# Mutating a minibinder against a Paenibacillus DUF5071 protein

The surface covered by this 86-residue minibinder was formed mostly by helices, with some loop residues among them. It belongs to a DUF5071 domain-containing protein from Paenibacillus, and the sequence used may represent just one domain.

Target sequence: MAAGYKLAYSRKVCNLLLTVPKETVPYVAEVLNGGDDIWKEWCLQCYVSQLPEEFRHPLETQIQRIAYNPTKGEELEEVHITARELLKDFS

Starting binder: SSSDESEDEEEKEYEKKILEPVVKQLAEVIKEMRAEIAERRAEPPGAKNPKERREARMAFNFLVSILDILEKMAEPLKEELKEAED

Every structure and binding outcome here was predicted by computer, and none was measured. Each trial was made from, and compared with, the best design so far, called the parent sequence.

## Trial 1: M73V

M73, in the binder's second helix, became a shorter, branched valine. Its original contacts were unknown, because the starting binder could not be placed reliably on the target. Predicted binding was about the same. The placement stayed uncertain, and the mutation was dropped.

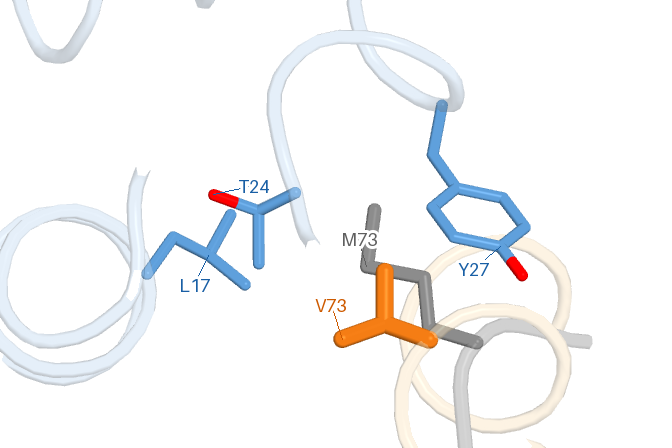
M73V with target L17, T24 and Y27, showing the old side chain in gray, the new one in orange and target residues in blue. The close-ups each come from a single predicted structure, whose polar contacts are dashed; the text counts only contacts that most of the models share.

## Trial 2: L19A

In the binder's first helix, L19, which had no known partners, was trimmed to alanine. This variant was predicted to bind worse and was discarded. There was no dependable model of the complex to explain why.

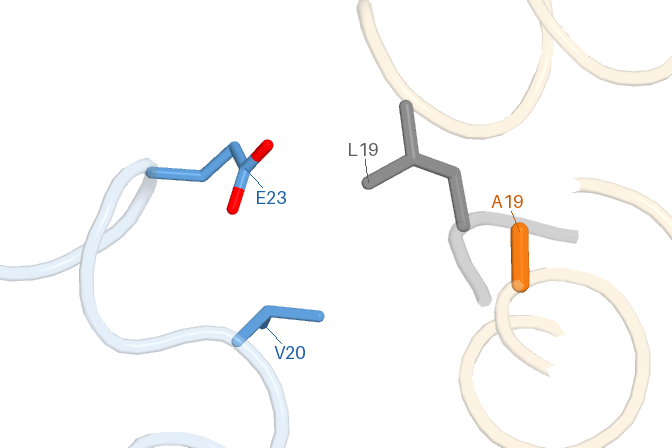
L19A with target V20 and E23.

## Trial 3: M33L

Leucine replaced the binder's M33, another first-helix residue with undefined contacts. Predicted binding hardly changed. Exchanging similar hydrophobic side chains left the placement unresolved, and methionine stayed.

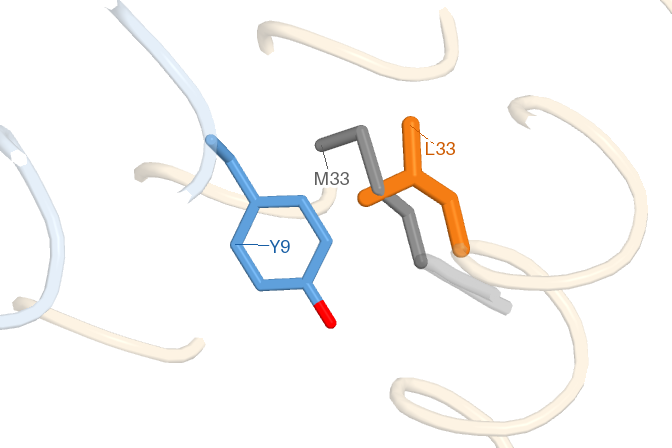
M33L beside target Y9.

## Trial 4: A59V

Binder A59, in the second helix and likewise without known contacts, was enlarged to valine. The variant was predicted to bind about as well as the parent sequence. No clear interface emerged, and alanine was retained.

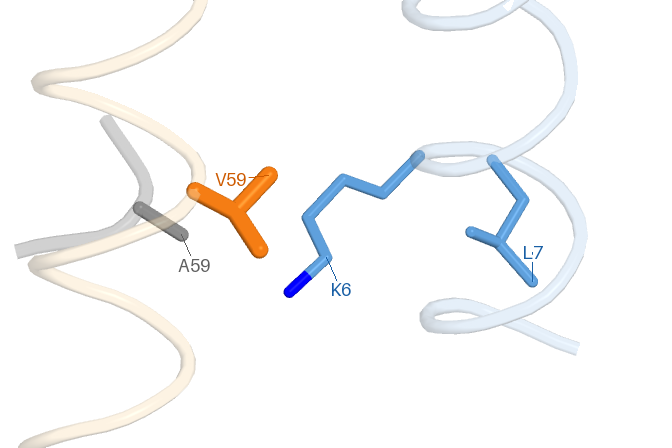
A59V with target K6 and L7.

## Trial 5: M58I

The neighboring binder residue, M58, also without assigned partners, became isoleucine. Predicted binding stayed level. The binder's position was still in doubt, and the starting design remained the parent sequence.

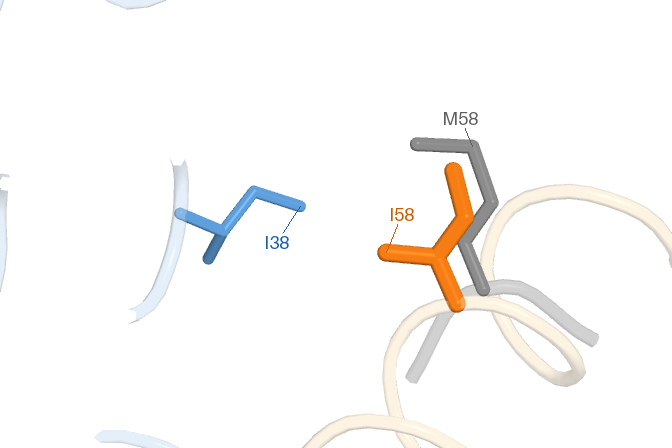
M58I with target I38.

## Trial 6: I18V, L19R, E36L and L70W

Three mutations in the binder's first helix, I18V, L19R and E36L, joined L70W in the second. None of the old residues had defined contacts. Predicted binding weakened, and the set was rejected. With the complex still unresolved, no single mutation could be blamed.

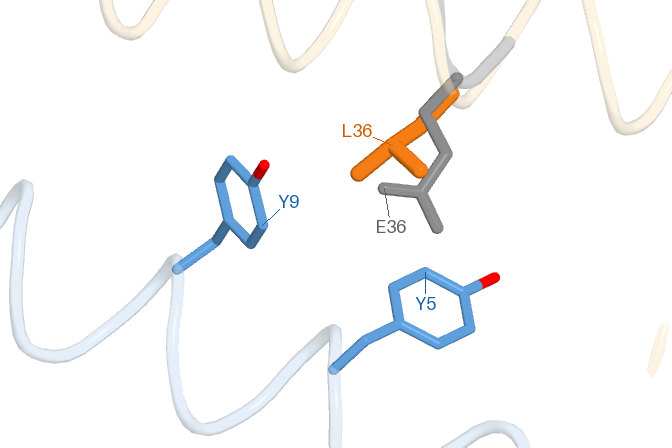
E36L with target Y5 and Y9.

## Trial 7: F62W, I69K, L70S and M73L

The binder's second helix received F62W, I69K, L70S and M73L, all at positions with no established partners. This design was predicted to bind better and became the parent sequence.

A defined interface now appeared. Binder W62 rested against target K6, I38, W39 and W42 and hydrogen-bonded to S10. Binder K69 formed a salt bridge with target D36 and lay against W39. Binder S70 only grazed target V13, while binder L73 met target L17, T24 and Y27.

Tryptophan offers a broad ring and a hydrogen-bond donor, and lysine a positive charge on a hydrocarbon stem. Both plausibly suited an aromatic patch beside an acidic residue, but the credit belonged to the four mutations together.

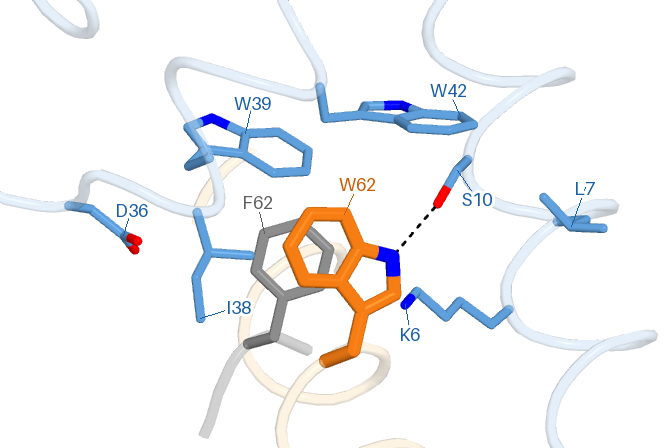
F62W with target K6, L7, S10, D36, I38, W39 and W42.

## Trial 8: I66Y

Tyrosine replaced I66, which touched target S10 and W39 from the binder's second helix. Predicted binding was essentially unchanged, so isoleucine stayed. The tyrosine kept those partners and added packing and a hydrogen bond with target W42. Contacts elsewhere were both gained and lost, suggesting a rearrangement with no net benefit.

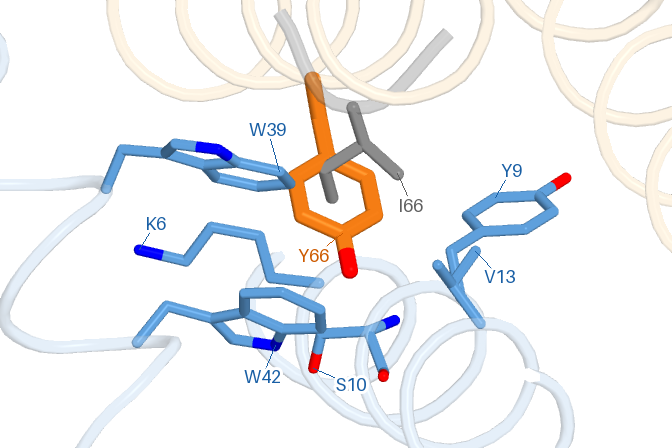
I66Y with target K6, Y9, S10, V13, W39 and W42.

## Trial 9: S65W

Binder S65, a second-helix residue that only brushed target D36, became tryptophan. Predicted binding was far stronger, and the mutation entered the parent sequence.

The new ring lay against target I38, W39 and W42, probably burying hydrophobic surface that serine was too small to cover. The binder's first helix also adjusted: its V22 reached target L16, its L26 reached target V13, and its E36 hydrogen-bonded to target Y9, although some packing against target Y5 and Y9 was lost.

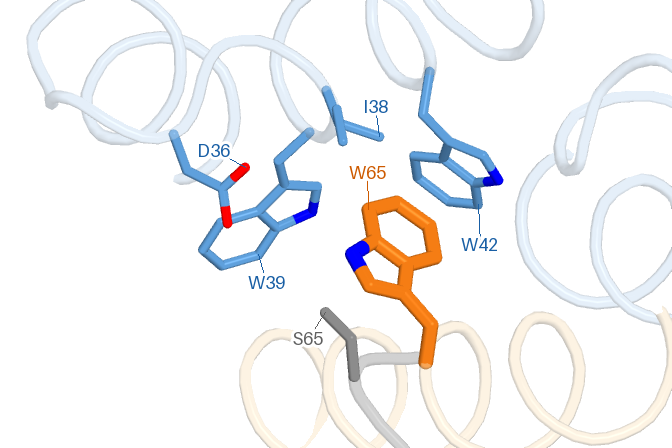
S65W with target D36, I38, W39 and W42.

## Trial 10: A59W, L63V, W65F and K69L

This trial combined A59W, L63V, W65F and K69L in the binder's second helix. Beforehand, A59 had no consistent partner, L63 touched target Y9, W65 covered target I38, W39 and W42, and K69 engaged target D36 and W39. The variant was predicted to bind far worse and was abandoned.

Binder W59 reached target Y5, K6 and Y9, but binder V63 lost Y9. Binder F65 exchanged target I38 for Y27, and binder L69, unable to form the salt bridge, moved to target L17 and Y27. Binder L73 also left target W39 and W42, its partners in the parent sequence. The helix had apparently shifted into a less favorable position, though the responsible mutation was not isolated.

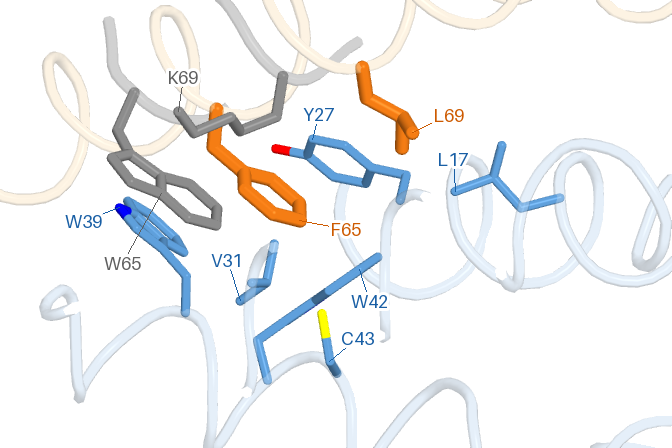
W65F and K69L, with the old binder laid onto the new pose, alongside target L17, Y27, V31, W39, W42 and C43.

## Trial 11: L73E

Glutamate replaced binder L73, which sat against target W39 and W42. Predicted binding became much weaker, and leucine was kept. The glutamate touched target L17 instead, and binder K72 lost contact with target W39. Whereas methionine and valine had behaved alike in the unsettled starting design, glutamate brought a charge that was probably costly to bury here.

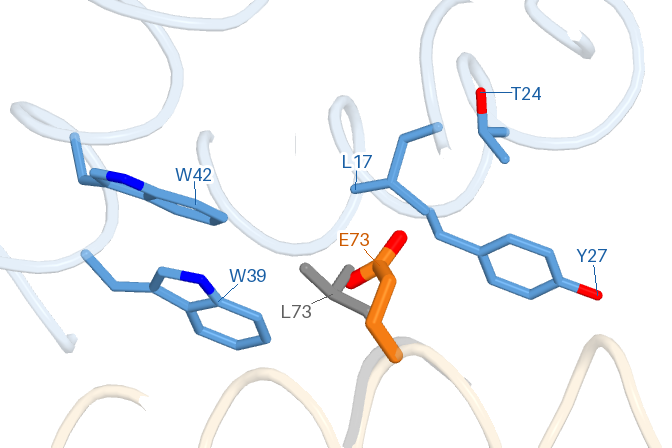
L73E with target L17, T24, Y27, W39 and W42.

## Trial 12: E36A

E36, hydrogen-bonded to target Y9 from the binder's first helix, was shortened to alanine. Little changed in predicted binding, and the parent sequence stood. Alanine scarcely reached Y9, while binder R40 gained packing and a hydrogen bond with target Y5. The original bond may have contributed little, or the new contacts may have compensated.

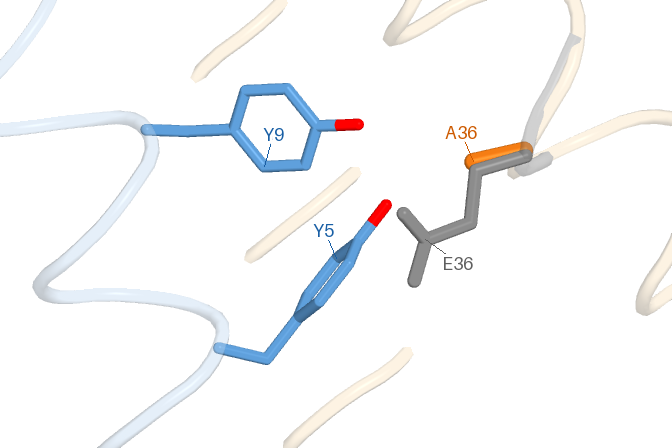
E36A with target Y5 and Y9.

## Trial 13: I18V, L26M, E36D and L63V

The binder's first helix took I18V, L26M and E36D, and its second took L63V. Previously, I18 touched target V20, L26 touched target V13 and L16, and both E36 and L63 engaged target Y9. Predicted binding was far weaker, and none was carried forward.

The binder could no longer be positioned with confidence. Shortening three interface side chains while reshaping another may have loosened the fit, but their separate effects were unknown.

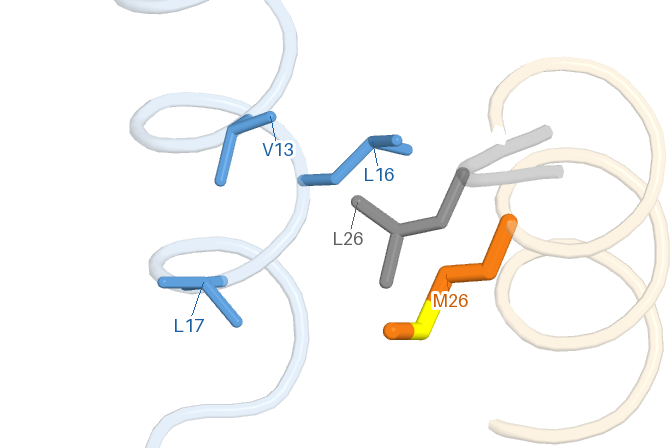
L26M with target V13, L16 and L17.

## Trial 14: E36R

Arginine reversed the charge of binder E36, the hydrogen-bond partner of target Y9. This design was predicted to bind worse, so glutamate remained. Arginine made only glancing contact with Y9. Because alanine had given up the same bond without penalty, the likelier cause was arginine's bulk or positive charge.

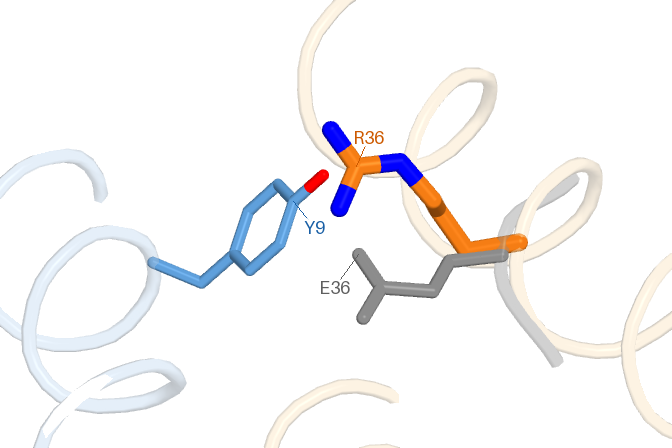
E36R beside target Y9.

## Trial 15: M58E

M58, in the binder's second helix and without a persistent target contact, became glutamate. Predicted binding strengthened, making this the new parent sequence.

Glutamate had no lasting partner either, but binder I18 gained contact with target E23, and binder W62 with target L7. Direct contacts did not explain the gain. Isoleucine had made no difference in the starting design, so an indirect effect of charge or polarity was one possibility.

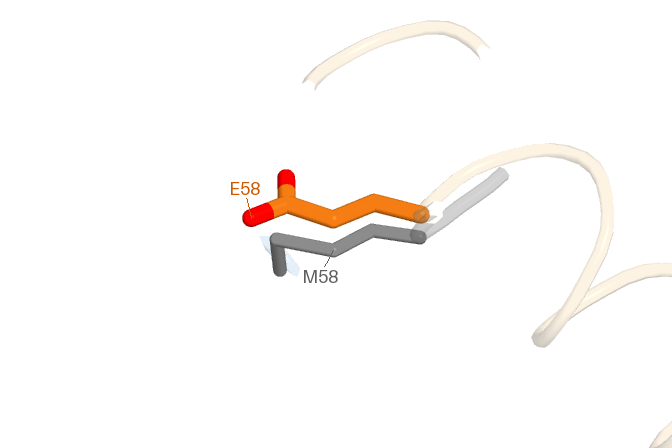
M58E, with no target residue close enough to be drawn.

## Trial 16: D4S

Serine replaced D4, which lay early in the binder's first helix and had no regular contact with the target. Predicted binding held steady, and aspartate was retained. Serine found no partner either, consistent with a position outside the interface.

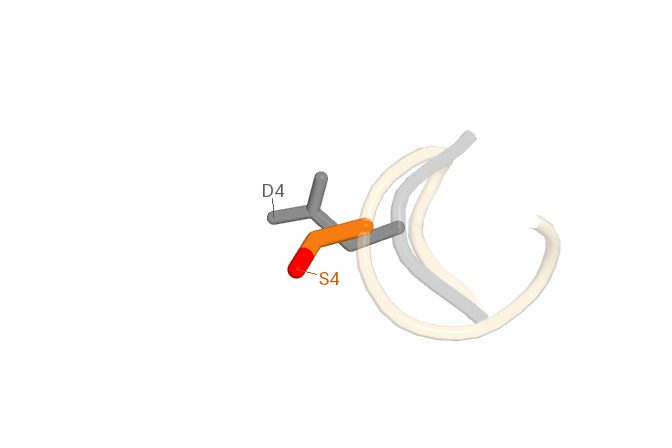
D4S, with no target residue near enough to show.

## Trial 17: L19Y

Binder L19, now resting against target E23, became tyrosine. The variant was predicted to bind about equally well and was not adopted. Tyrosine kept the E23 contact, while binder E80 lost its packing and hydrogen bond with target Y27. Given the earlier decline with alanine, albeit in another background, this position may have needed bulk more than a particular shape.

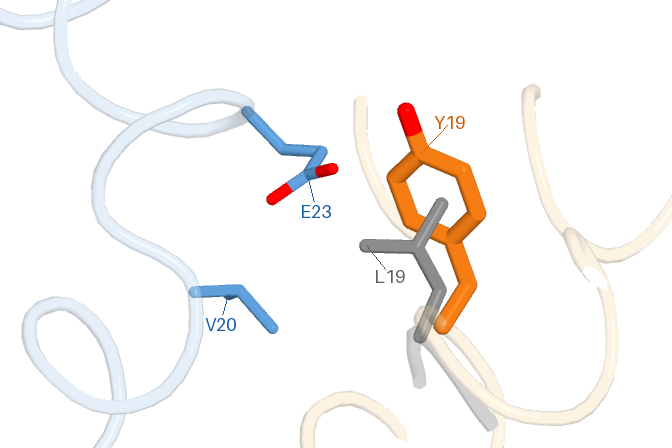
L19Y with target V20 and E23.

## The final design

The best design came from trial 15 and carried M58E, F62W, S65W, I69K, L70S and M73L. It was predicted to bind far better than the starting binder, with a confidently modelled interface.

Final binder: SSSDESEDEEEKEYEKKILEPVVKQLAEVIKEMRAEIAERRAEPPGAKNPKERREAREAFNWLVWILDKSEKLAEPLKEELKEAED

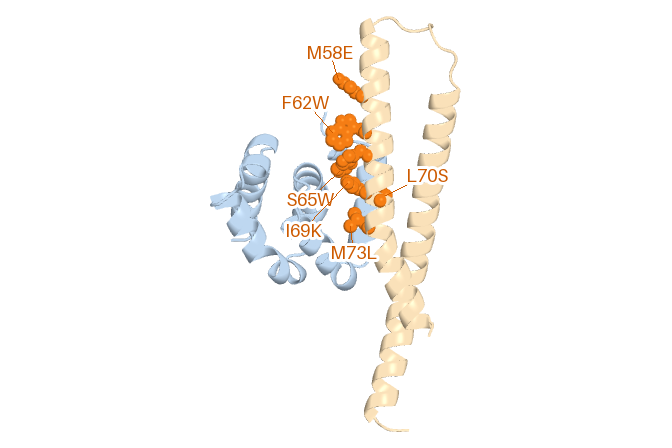
The final complex, with the target in pale blue, the binder in pale orange and side chains that differ from the start as orange spheres.

## What this target wants from a binder

The predictions favored hydrophobic cover over target I38, W39 and W42. The clearest evidence came from single mutations, which supported tryptophan at binder position 65 and a nonpolar residue such as leucine at 73. Binder K69 added a salt bridge to target D36, and binder W62 finally settled against the target's N-terminal residues and I38, though neither was tested alone.

On the binder's first helix, the favored design placed aliphatic I18, V22 and L26 along target V13, L16 and V20. Binder M33, E36 and second-helix L63 gathered around target Y9, and binder E32 paired with target K12. Outside the interface, glutamate was preferred to methionine at binder position 58.

The predictions disfavored glutamate at binder position 73, arginine at 36, and combinations that shrank several interface side chains at once. An extra hydrogen bond, as with tyrosine at 66, did not by itself ensure stronger predicted binding.